Reading an antibody interface on the DnaA C-terminal domain, one round of mutations at a time

Target, the C-terminal domain of a bacterial chromosomal replication initiator DnaA: MPDIFHAVDSVFGNDPTLARVLKIYLCRQHTVEKLKVIGTNFGISASAVSHACKRVTDRIRINSKLRKKIEKINKKLNRSRSKT
Starting antibody Fv, heavy chain (HC) then light chain (LC): VH: QVQLLESGGKLVKPGGSLRLSCAASGFTYLDSLEIWIRQAPGKGLEWISYIRRASNKKIYADSLMGRFTISRDNAKNSLYLQMNSLRTEDTAVYYCARYGGVNNDFFPEFLGFQHWGQGTLVTVSS VL: DIVMTQSPLSLPVTPGEPASISCRSSQSLLNELGINLLEWYLQKPGQSPQLLIYLASGRFSGVPDRFSGSGSGTDFTLKISRVEAEDAGVYYCMQTLHAPFTFGGGTKVEIK

In silico complex, binder last:
């Protein structure tokens, strides 16, 4: 999870609310952790993690700018893992 | 519960330096946002800087570029503001605040500044 | 920077009467998720600011239901349905859409 937080904040350092929701979403997409475990990193419940993920999923369908931003973060995550 | 306490405010001459501290008690989540805000006497609130705890990402107000540095000591759960090249217009009460923590299940992305210290006064005068 | 403009600057109110405070931003405060990143804070005399309203209309825990926020995009309003003596202080709107974060100039509410 720390690599996800660094990658998101490197792209969205000025946009802390968007950064937070994308960290929640990408932790769900890139890890096998249960929703409750993801939530402990943010001080939120499993239900709150589910709500955040659904909001991002719904917005991706209609917002190509958001999709491109998520793709940029995924490239950073793949590049970070390749360097280890 | 989370409690924040600022310290280090005092009288300093123009051109001087000062380091403010913000000690926190209580739990801090990995994805927390910690800020400095100031208020000149009789004036409104002005945001200075924030730091993201997990990534150590730092953002500053443009007007303060190069003079102030935010930092954090995770072991001590403390936030710092190093202020250099102080000017009379930097005279203010300085608050630390935490943007993060508990929210409702419906809007988990929100990070309101729900925890504030009581402030420390910095006076910059000849 | 996003400029935040509040009106009025001073608002004397008789106890039990309503109050309304306006906040306007130089840019839309809607983010990519359709959320308005506008907050309202109260600073009572001699105290630190306290959060009242988040996301333009969400009432923070422990805030009385006489406080309500409304608006979207660039125009926002805080309403107090019946002002009480403890509501005196300076009210600030704040945008947290993009750093640098910015505040309105404040509205001083005085109880007559």
């Amino acid at each position: 999870m720390p690599d996800i937080f660094h990658a998101v904040d490197s792209v969205f350092g000025n946009d802390p609310t968007l950064a937070r929701v994308l960290k929640i979403y990408l932790c769900r997409q890139h890890t096998v952790e249960k929703l409750k475990v993801i939530g402990t990193n943010f001080g939120i419940s499993a239900s709150a993690v589910s709500h955040a993920c659904k909001r991002v999923t719904d917005r991706i369908r209609i917002n190509s700018k958001l999709r491109k931003k998520i793709e940029k973060i995924n490239k950073k995550l793949n590049r970070s893992r390749s360097k280890t | 519960q989370v409690q924040l306490l600022e310290s280090g405010g005092k009288l300093v001459k123009p051109g001087g330096s000062l380091r403010l501290s913000c000690a926190a008690s209580g739990f801090t989540y990995l994805d927390s946002l910690e800020i400095w805000i100031r208020q000149a006497p009789g004036k409104g609130l002005e945001w200075i800087s924030y730091i993201r705890r997990a990534s150590n990402k730092k953002i500053y107000a443009d007007s303060l570029m190069g003079r102030f540095t935010i930092s954090r000591d995770n072991a001590k759960n403390s936030l710092y503001l190093q202020m250099n090249s102080l000017r009379t217009e930097d005279t203010a009460v300085y608050y630390c605040a935490r943007y993060g923590g508990v929210n409702n299940d419906f809007f988990p992305e929100f990070l309101g500044f729900q925890h504030w210290g009581q402030g420390t006064l910095v006076t910059v005068s000849s | 920077d996003i400029v935040m403009t509040q009106s009025p600057l001073s608002l004397p109110v008789t106890p039990g009467e309503p109050a309304s405070i306006s906040c306007r931003s130089s840019q839309s405060l809607l983010n990519e998720l359709g959320i308005n990143l506008l907050e309202w804070y109260l600073q009572k005399p001699g105290q630190s600011p306290q959060l009242l309203i988040y996301l333009a209309s969400g009432r923070f825990s422990g805030v009385p239901d006489r406080f309500s926020g409304s608006g979207s995009g660039t125009d926002f309003t805080l309403k107090i349905s019946r002002v009480e003596a403890e509501d005196a202080g300076v009210y600030y709107c704040m945008q947290t859409l993009h750093a640098p974060f910015t505040f309105g100039g404040g509205t001083k509410v005085e109880i007559k």

Residues are numbered sequentially along each chain, so these are not standard antibody numbers. The structures here are models, and every change in binding is a prediction that nobody has checked at the bench.

The site is mostly helical, with two short loops. Target Phe5, Leu18, Val21 and Phe42 offer greasy surface, Asp9 and Asp15 carry negative charge, and Arg20, Lys23, Arg55 and Arg59 carry positive charge. In the starting model, HC CDRs 1 and 2 covered Phe5, Asp9, Gly13, Pro16 and Lys23, while HC CDR3 ran along Arg20, Ser45 and Arg55. LC CDR1 sat against Leu18 and Arg59, and LC CDR3 met the loop from Asn14 to Pro16. This starting design was the first baseline.

Round 1 combined HC Y29F + L30G + L111E with LC H98D. In HC CDR1, Tyr29 packed against target Phe42 and Gly43, and Leu30 against Phe5 and Asn41. HC Leu111 only grazed the target, and LC His98 rested on Asp15. The combination was predicted to bind far worse, so the baseline stayed. The model gave no trustworthy placement, so no new contacts can be read. One plausible cost is glycine's missing side chain next to Phe5.

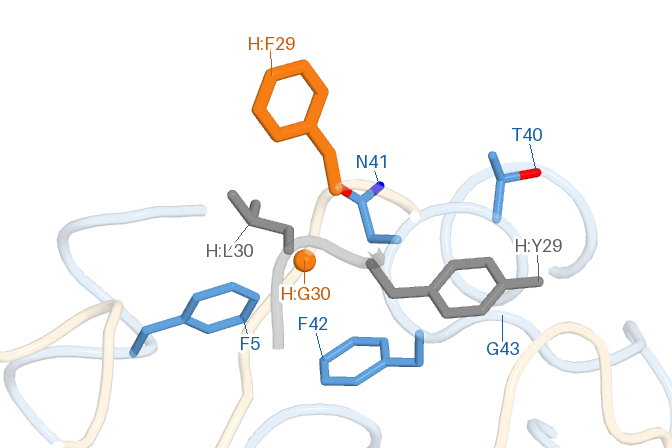
HC Y29F and L30G near target Phe5, Thr40, Asn41, Phe42 and Gly43, with the old side chains in gray, the new ones in orange and the target in blue. Each close-up shows one of several predicted models, with close polar atoms joined by dashes; the text counts only contacts that most of the models share.

Round 2 tried HC A54K + Y99H + G101A with LC G34Y. HC Ala54 packed on target Phe5, HC Tyr99 hydrogen-bonded to Thr17, and HC Gly101 and LC Gly34 made only slight contact. This set was expected to hurt binding badly, and the baseline was kept. Again the binder could not be placed with confidence, so the contacts offer no explanation.

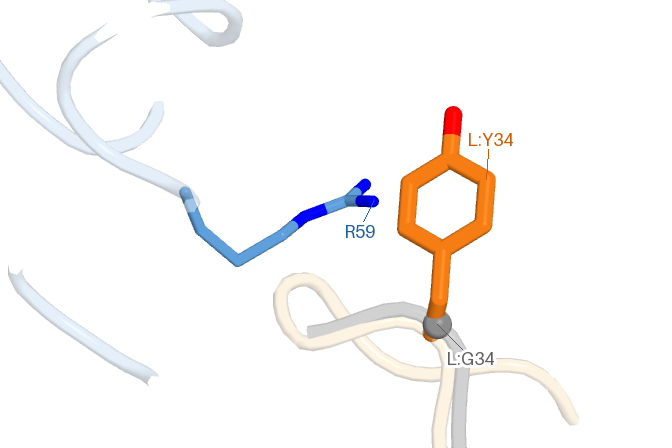
LC G34Y laid onto the earlier design's pose, with target Arg59.

Round 3 took HC P108G + E109Y and LC E32L + H98Q. HC Pro108 packed on target Ile44, Ala48 and Ala52, while HC Glu109 formed a salt bridge with Arg55. LC Glu32 packed on Leu18, and LC His98 on Asp15. Predicted affinity was about level with the baseline, which did not change. Tyr109 kept Val21 and swapped the salt bridge for a hydrogen bond to Arg55, and Leu32 added Leu66, but the Pro108 packing was gone and Gln98 did little. Gains and losses may have cancelled.

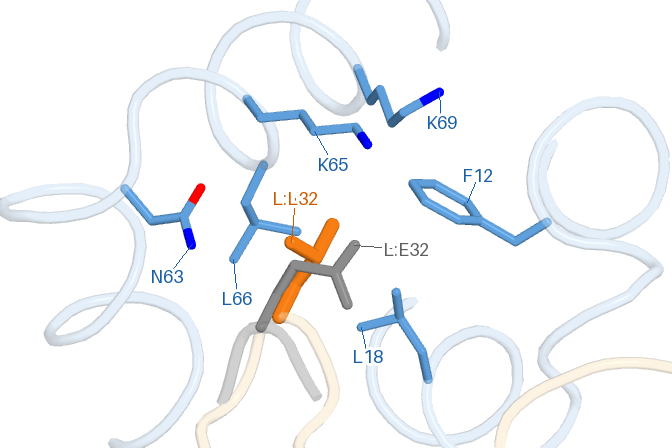
LC E32L near target Phe12, Leu18, Asn63, Lys65, Leu66 and Lys69.

Round 4 brought HC K57F + F107Y and LC I35D + L37I. HC Lys57, in CDR2, packed on target Asp9 and Gly13, and HC Phe107 on Arg55. LC Ile35 scarcely met Arg55, and LC Leu37 packed on Thr17. This version was predicted to bind better, and all four mutations entered the baseline. Phe57 and Ile37 held the old contacts, Tyr107 lost its own, and LC Asp35 formed a salt bridge with Arg55. That opposite-charge pairing is a likely contributor, though the mutations were not separated.

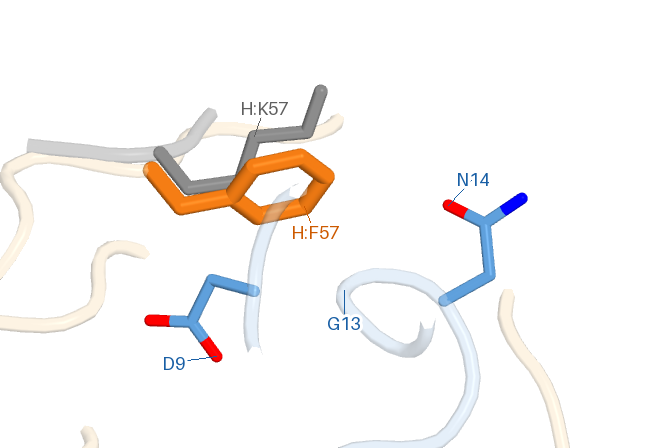
HC K57F near target Asp9, Gly13 and Asn14.

Round 5 changed HC F27Y + R52D + S55T + F57N. HC Phe27 had no steady contact. HC Arg52 hydrogen-bonded to the backbone of target Pro16, HC Ser55 bonded to Asp9 and packed on His6, and HC Phe57 lay on Asp9 and Gly13. The modelled interaction got weaker, and the baseline held. Asp52 gained a salt bridge with Lys23 but sat close to Asp9, where like charges probably repel. Thr55 kept the Asp9 bond, and Asn57 traded packing for a hydrogen bond to the Gly13 backbone.

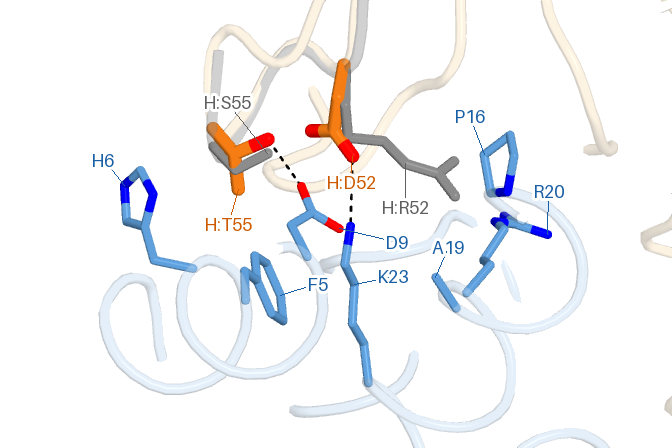
HC S55T and R52D near target Phe5, His6, Asp9, Pro16, Ala19, Arg20 and Lys23.

Round 6 returned to two of those positions with HC R52L + S55P, plus LC T96D + F101L. HC Arg52 and Ser55 had the roles just described, LC Thr96 grazed target Pro16 and Thr17, and LC Phe101 packed on Pro16. Predicted affinity decreased, leaving the baseline alone. Leu52 and Pro55 still packed near Asp9, but both lost their hydrogen bonds, a probable cost beside a charged residue. Leu101 also touched Pro16 less.

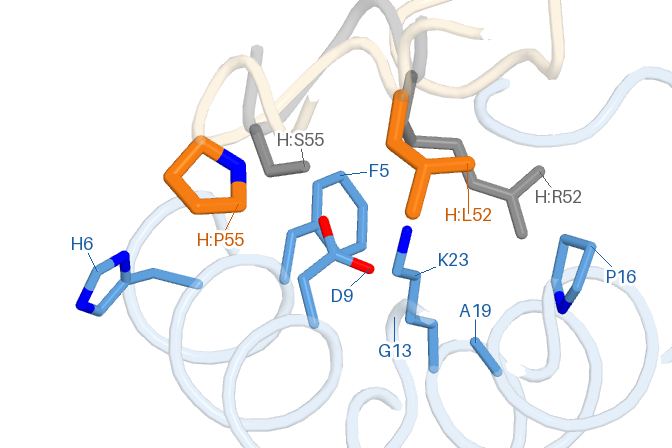
HC R52L and S55P near target Phe5, His6, Asp9, Gly13, Pro16, Ala19 and Lys23.

Round 7 put in HC Y29W + D31L + D105N + P108D. HC Tyr29 covered target Phe42 and Gly43, HC Asp31 formed a salt bridge with Lys23, HC Asp105 hydrogen-bonded to Ser45, and HC Pro108 packed on Ile44, Ala48 and Ala52. This was predicted to bind far worse, and the baseline survived. Trp29 and Asn105 kept only light contact and Asp108 none that was steady. Leu31 packed on Phe5 and Phe42 but could not replace the charge pairing with Lys23, one likely loss among several.

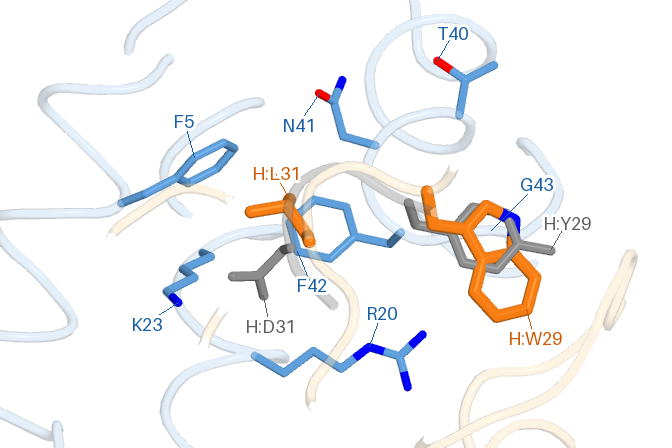
HC D31L and Y29W near target Phe5, Arg20, Lys23, Thr40, Asn41, Phe42 and Gly43.

Round 8 tested HC Y29M + R52H + F57T with LC L97Y. The three HC residues had the contacts given above, and LC Leu97 skimmed the loop from target Asn14 to Pro16. The predicted binding hardly moved, so the baseline was not replaced. Met29 covered the same residues as Tyr29. His52 hydrogen-bonded to Asp9 and to the Gly13 backbone, which may have offset the packing Thr57 gave up.

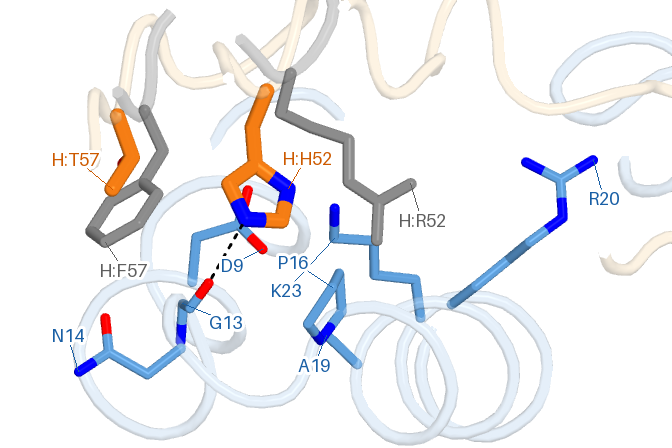
HC R52H and F57T near target Asp9, Gly13, Asn14, Pro16, Ala19, Arg20 and Lys23.

Round 9 joined HC L30I + P108G + E109Y to LC E32L, revisiting three mutations from round 3 on the newer baseline. HC Leu30 packed on target Phe5 and Asn41, HC Pro108 on the Ile44 patch, and HC Glu109 paired with Arg55. LC Glu32 packed on Leu18 and Leu66 but lay close to Asp15. Predicted affinity was higher, and all four became part of the baseline. Ile30 kept its packing, Tyr109 packed on Thr17 and Val21, and Leu32 held its greasy contacts without a negative charge near Asp15, which may have helped. The contacts alone cannot divide the credit among the four.

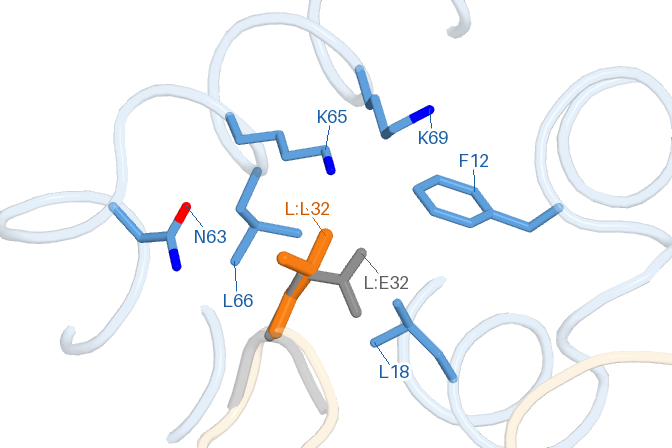
LC E32L near target Phe12, Leu18, Asn63, Lys65, Leu66 and Lys69.

Round 10 introduced HC S55F + G101Y + N103Y + Y107N. HC Ser55 hydrogen-bonded to target Asp9, HC Gly101 and Asn103 made slight contact, and HC Tyr107 packed on His51. The set was expected to hurt, and the baseline remained. Phe55 packed on Pro2, Phe5 and His6 but lost the bond to Asp9, which a hydrocarbon ring cannot make. Asn107 also loosened its hold on His51.

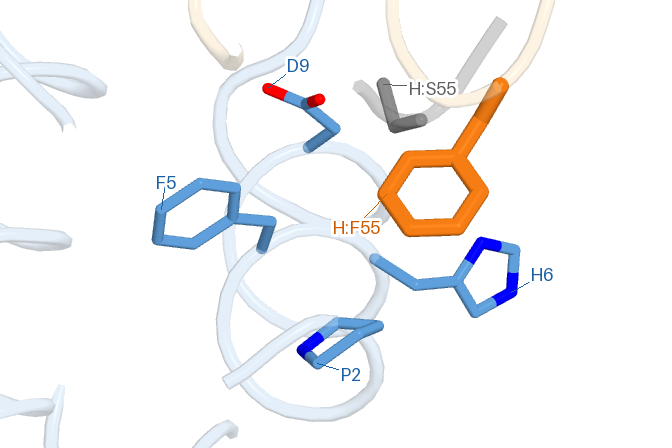
HC S55F near target Pro2, Phe5, His6 and Asp9.

Round 11 paired HC L33I + Y50F + S55R with LC L33D. HC Leu33 packed on target Pro16, and HC Tyr50 did too while hydrogen-bonding to the Gly13 backbone. HC Ser55 held Asp9, and LC Leu33 packed among Leu18, Val21, Val56 and Arg59. The modelled interaction became much weaker, and the baseline stood. No reliable pose came out, but a charged aspartate among those greasy residues is a plausible problem.

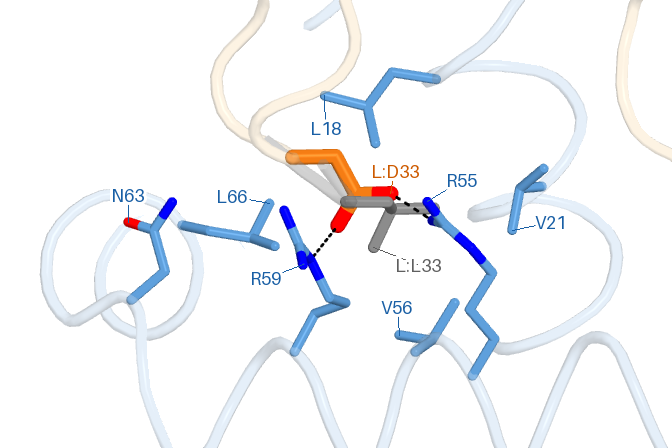
LC L33D near target Leu18, Val21, Arg55, Val56, Arg59, Asn63 and Leu66.

Round 12 altered HC Y29N + L33E + G108R + Y109R. HC Tyr29 packed on target Phe42, HC Leu33 on Pro16, and HC Tyr109 on Thr17 and Val21, while the backbone of HC Gly108 hydrogen-bonded to Arg20. Predicted affinity fell sharply, with no change of baseline. Glu33 did gain a salt bridge with Arg20, but Asn29 and Arg109 lost steady contact, and Arg108 came close to Arg55, where like charges likely work against binding.

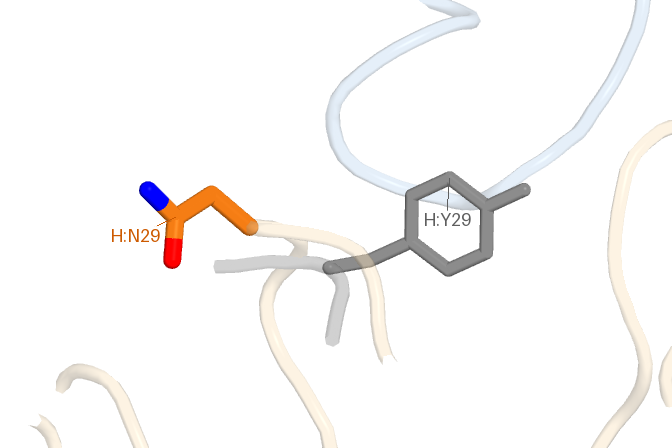
HC Y29N, with the old binder laid onto the new pose and no target residue close enough to be drawn.

Round 13 used HC Y50P + N104V and LC I37A + L97I. HC Tyr50 held target Gly13 and Pro16, HC Asn104 hydrogen-bonded to Ser45, LC Ile37 packed on Thr17, and LC Leu97 made slight contact. It was predicted to bind far worse, and the baseline carried on. Pro50 and Ala37 had no steady contact, and Val104 lost the bond to Ser45. Smaller or nonpolar replacements probably could not do the old jobs.

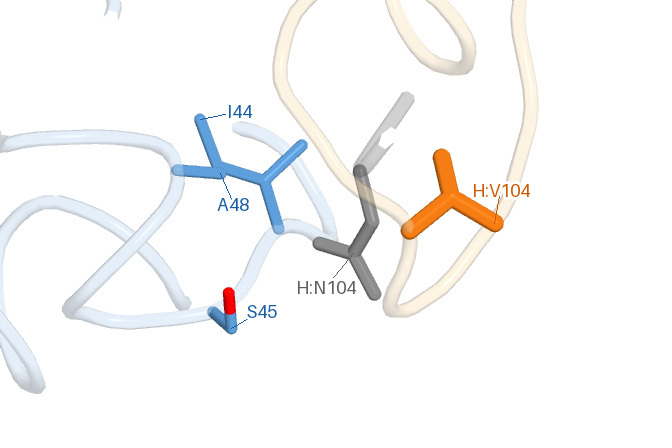
HC N104V near target Ile44, Ser45 and Ala48.

Round 14 swapped in HC Y29R + L33R and LC L33F + T96N. The first three replaced residues packed on target Phe42, on Pro16, and on the Leu18 and Val21 patch; LC Thr96 was peripheral. A large drop in binding was predicted, so the baseline was retained. Oddly, all three replacements still packed in place, although HC Tyr50 lost Pro16. The contacts do not explain a fall of that size.

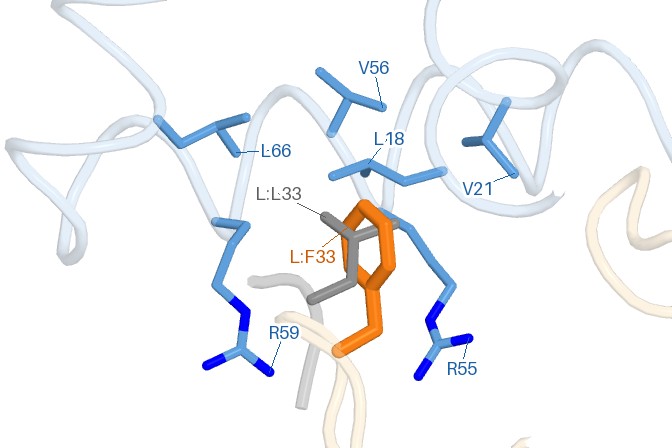
LC L33F near target Leu18, Val21, Arg55, Val56, Arg59 and Leu66.

Round 15 mixed HC Y50F + S55D with LC L32I + L33R. HC Tyr50 and Ser55 made hydrogen bonds to the target Gly13 backbone and to Asp9, while LC Leu32 and Leu33 packed around Leu18. Binding was again expected to suffer heavily, and the baseline was unchanged. There was no dependable pose to inspect, though Asp55 would bring negative charge to Asp9 and Arg33 would bring positive charge to Arg55 and Arg59.

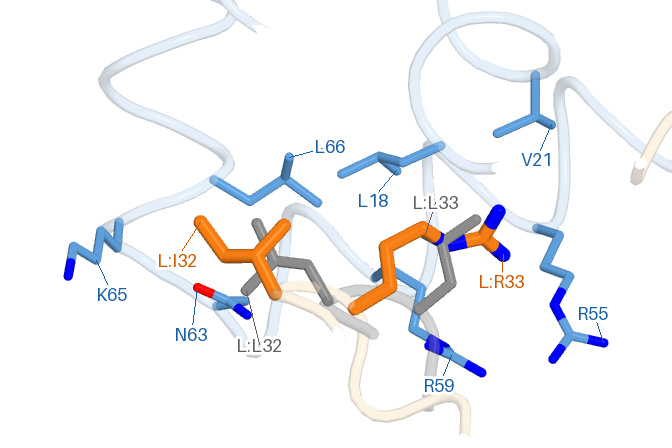
LC L33R and L32I near target Leu18, Val21, Arg55, Arg59, Asn63, Lys65 and Leu66.

Round 16 set HC I30G + Y109D beside LC L97N + H98D. HC Ile30 packed on target Phe5 and Asn41, HC Tyr109 on Thr17 and Val21, and LC His98 hydrogen-bonded to Asp15; LC Leu97 was marginal. The prediction was weaker binding, and the baseline persisted. Gly30 kept only a backbone hydrogen bond to Asn41, Asp109 lost steady contact, and Asp98 merely grazed Asn14. Lost greasy packing is a likely part of the cost.

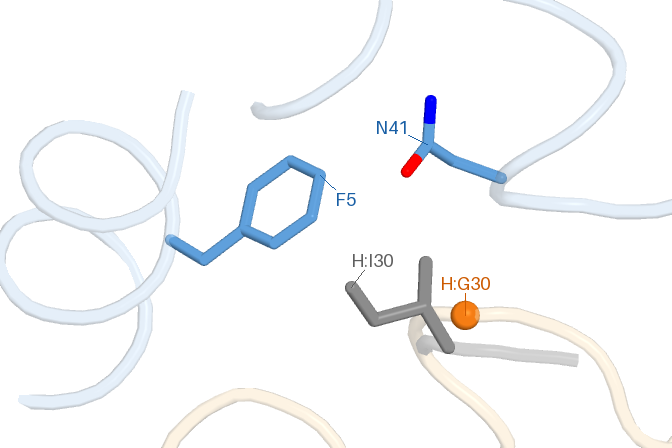
HC I30G near target Phe5 and Asn41.

Round 17 assembled HC Y99M + F110G + L111Q and LC F101L. HC Tyr99 only brushed target Thr17, HC Phe110 packed on Pro16 and Arg20, HC Leu111 had no steady contact, and LC Phe101 packed on Pro16. The design was predicted to bind better, and all four mutations were adopted. Met99 now packed on Thr17, while Gly110 and Leu101 touched less than before. HC CDR3 also gained backbone hydrogen bonds to Phe42 and Ser45, so a better-settled loop may be the reason, but no single mutation can be credited.

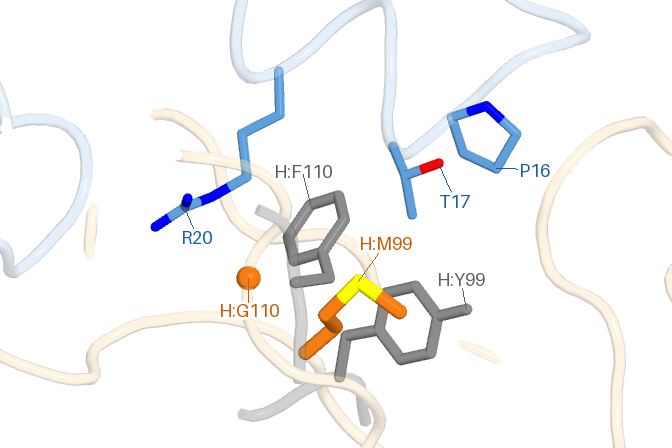
HC F110G and Y99M near target Pro16, Thr17 and Arg20.

That last baseline is the overall best, and it is predicted to bind far better than the starting design: VH: QVQLLESGGKLVKPGGSLRLSCAASGFTYIDSLEIWIRQAPGKGLEWISYIRRASNFKIYADSLMGRFTISRDNAKNSLYLQMNSLRTEDTAVYYCARMGGVNNDFYGYGQGFQHWGQGTLVTVSS VL: DIVMTQSPLSLPVTPGEPASISCRSSQSLLNLLGDNILEWYLQKPGQSPQLLIYLASGRFSGVPDRFSGSGSGTDFTLKISRVEAEDAGVYYCMQTLHAPLTFGGGTKVEIK

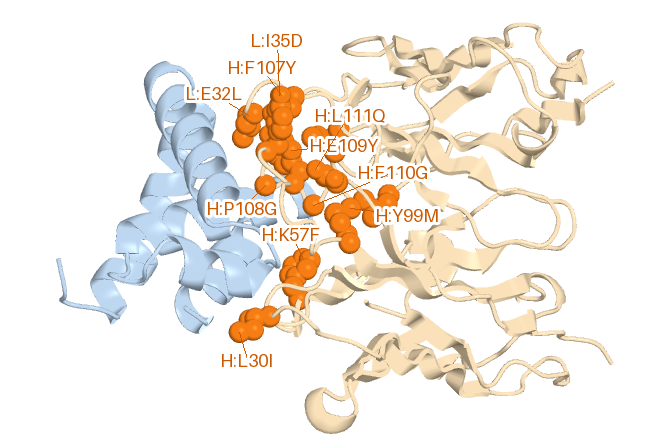
The whole final complex, with the target in pale blue, the binder in pale orange and the side chains that differ from the start as orange spheres.

So what does this target want? The predictions favor a greasy residue at HC 30 against target Phe5, with Leu or Ile doing better than Gly, and Tyr or Met at HC 29 over Phe42. They favor keeping HC Asp31 near Lys23, HC Leu33 and Tyr50 at Pro16, and HC Ser55 at Asp9, since every set that replaced one of these was predicted to do worse. HC 52 accepted Arg or His, but not Asp or Leu, in the sets tried. Phe suits HC 57, and Tyr suits HC 109 beside Val21. On the light chain, they favor Leu at 32 and 33 around Leu18, Asp at 35 to pair with Arg55, and His at 98 by Asp15. Avoid negative charge near Asp9 or Asp15, extra positive charge near Arg55, and charged side chains in the greasy patch around Leu18 and Val21. Since mutations always came in groups, treat these as leanings rather than proven rules for any single position.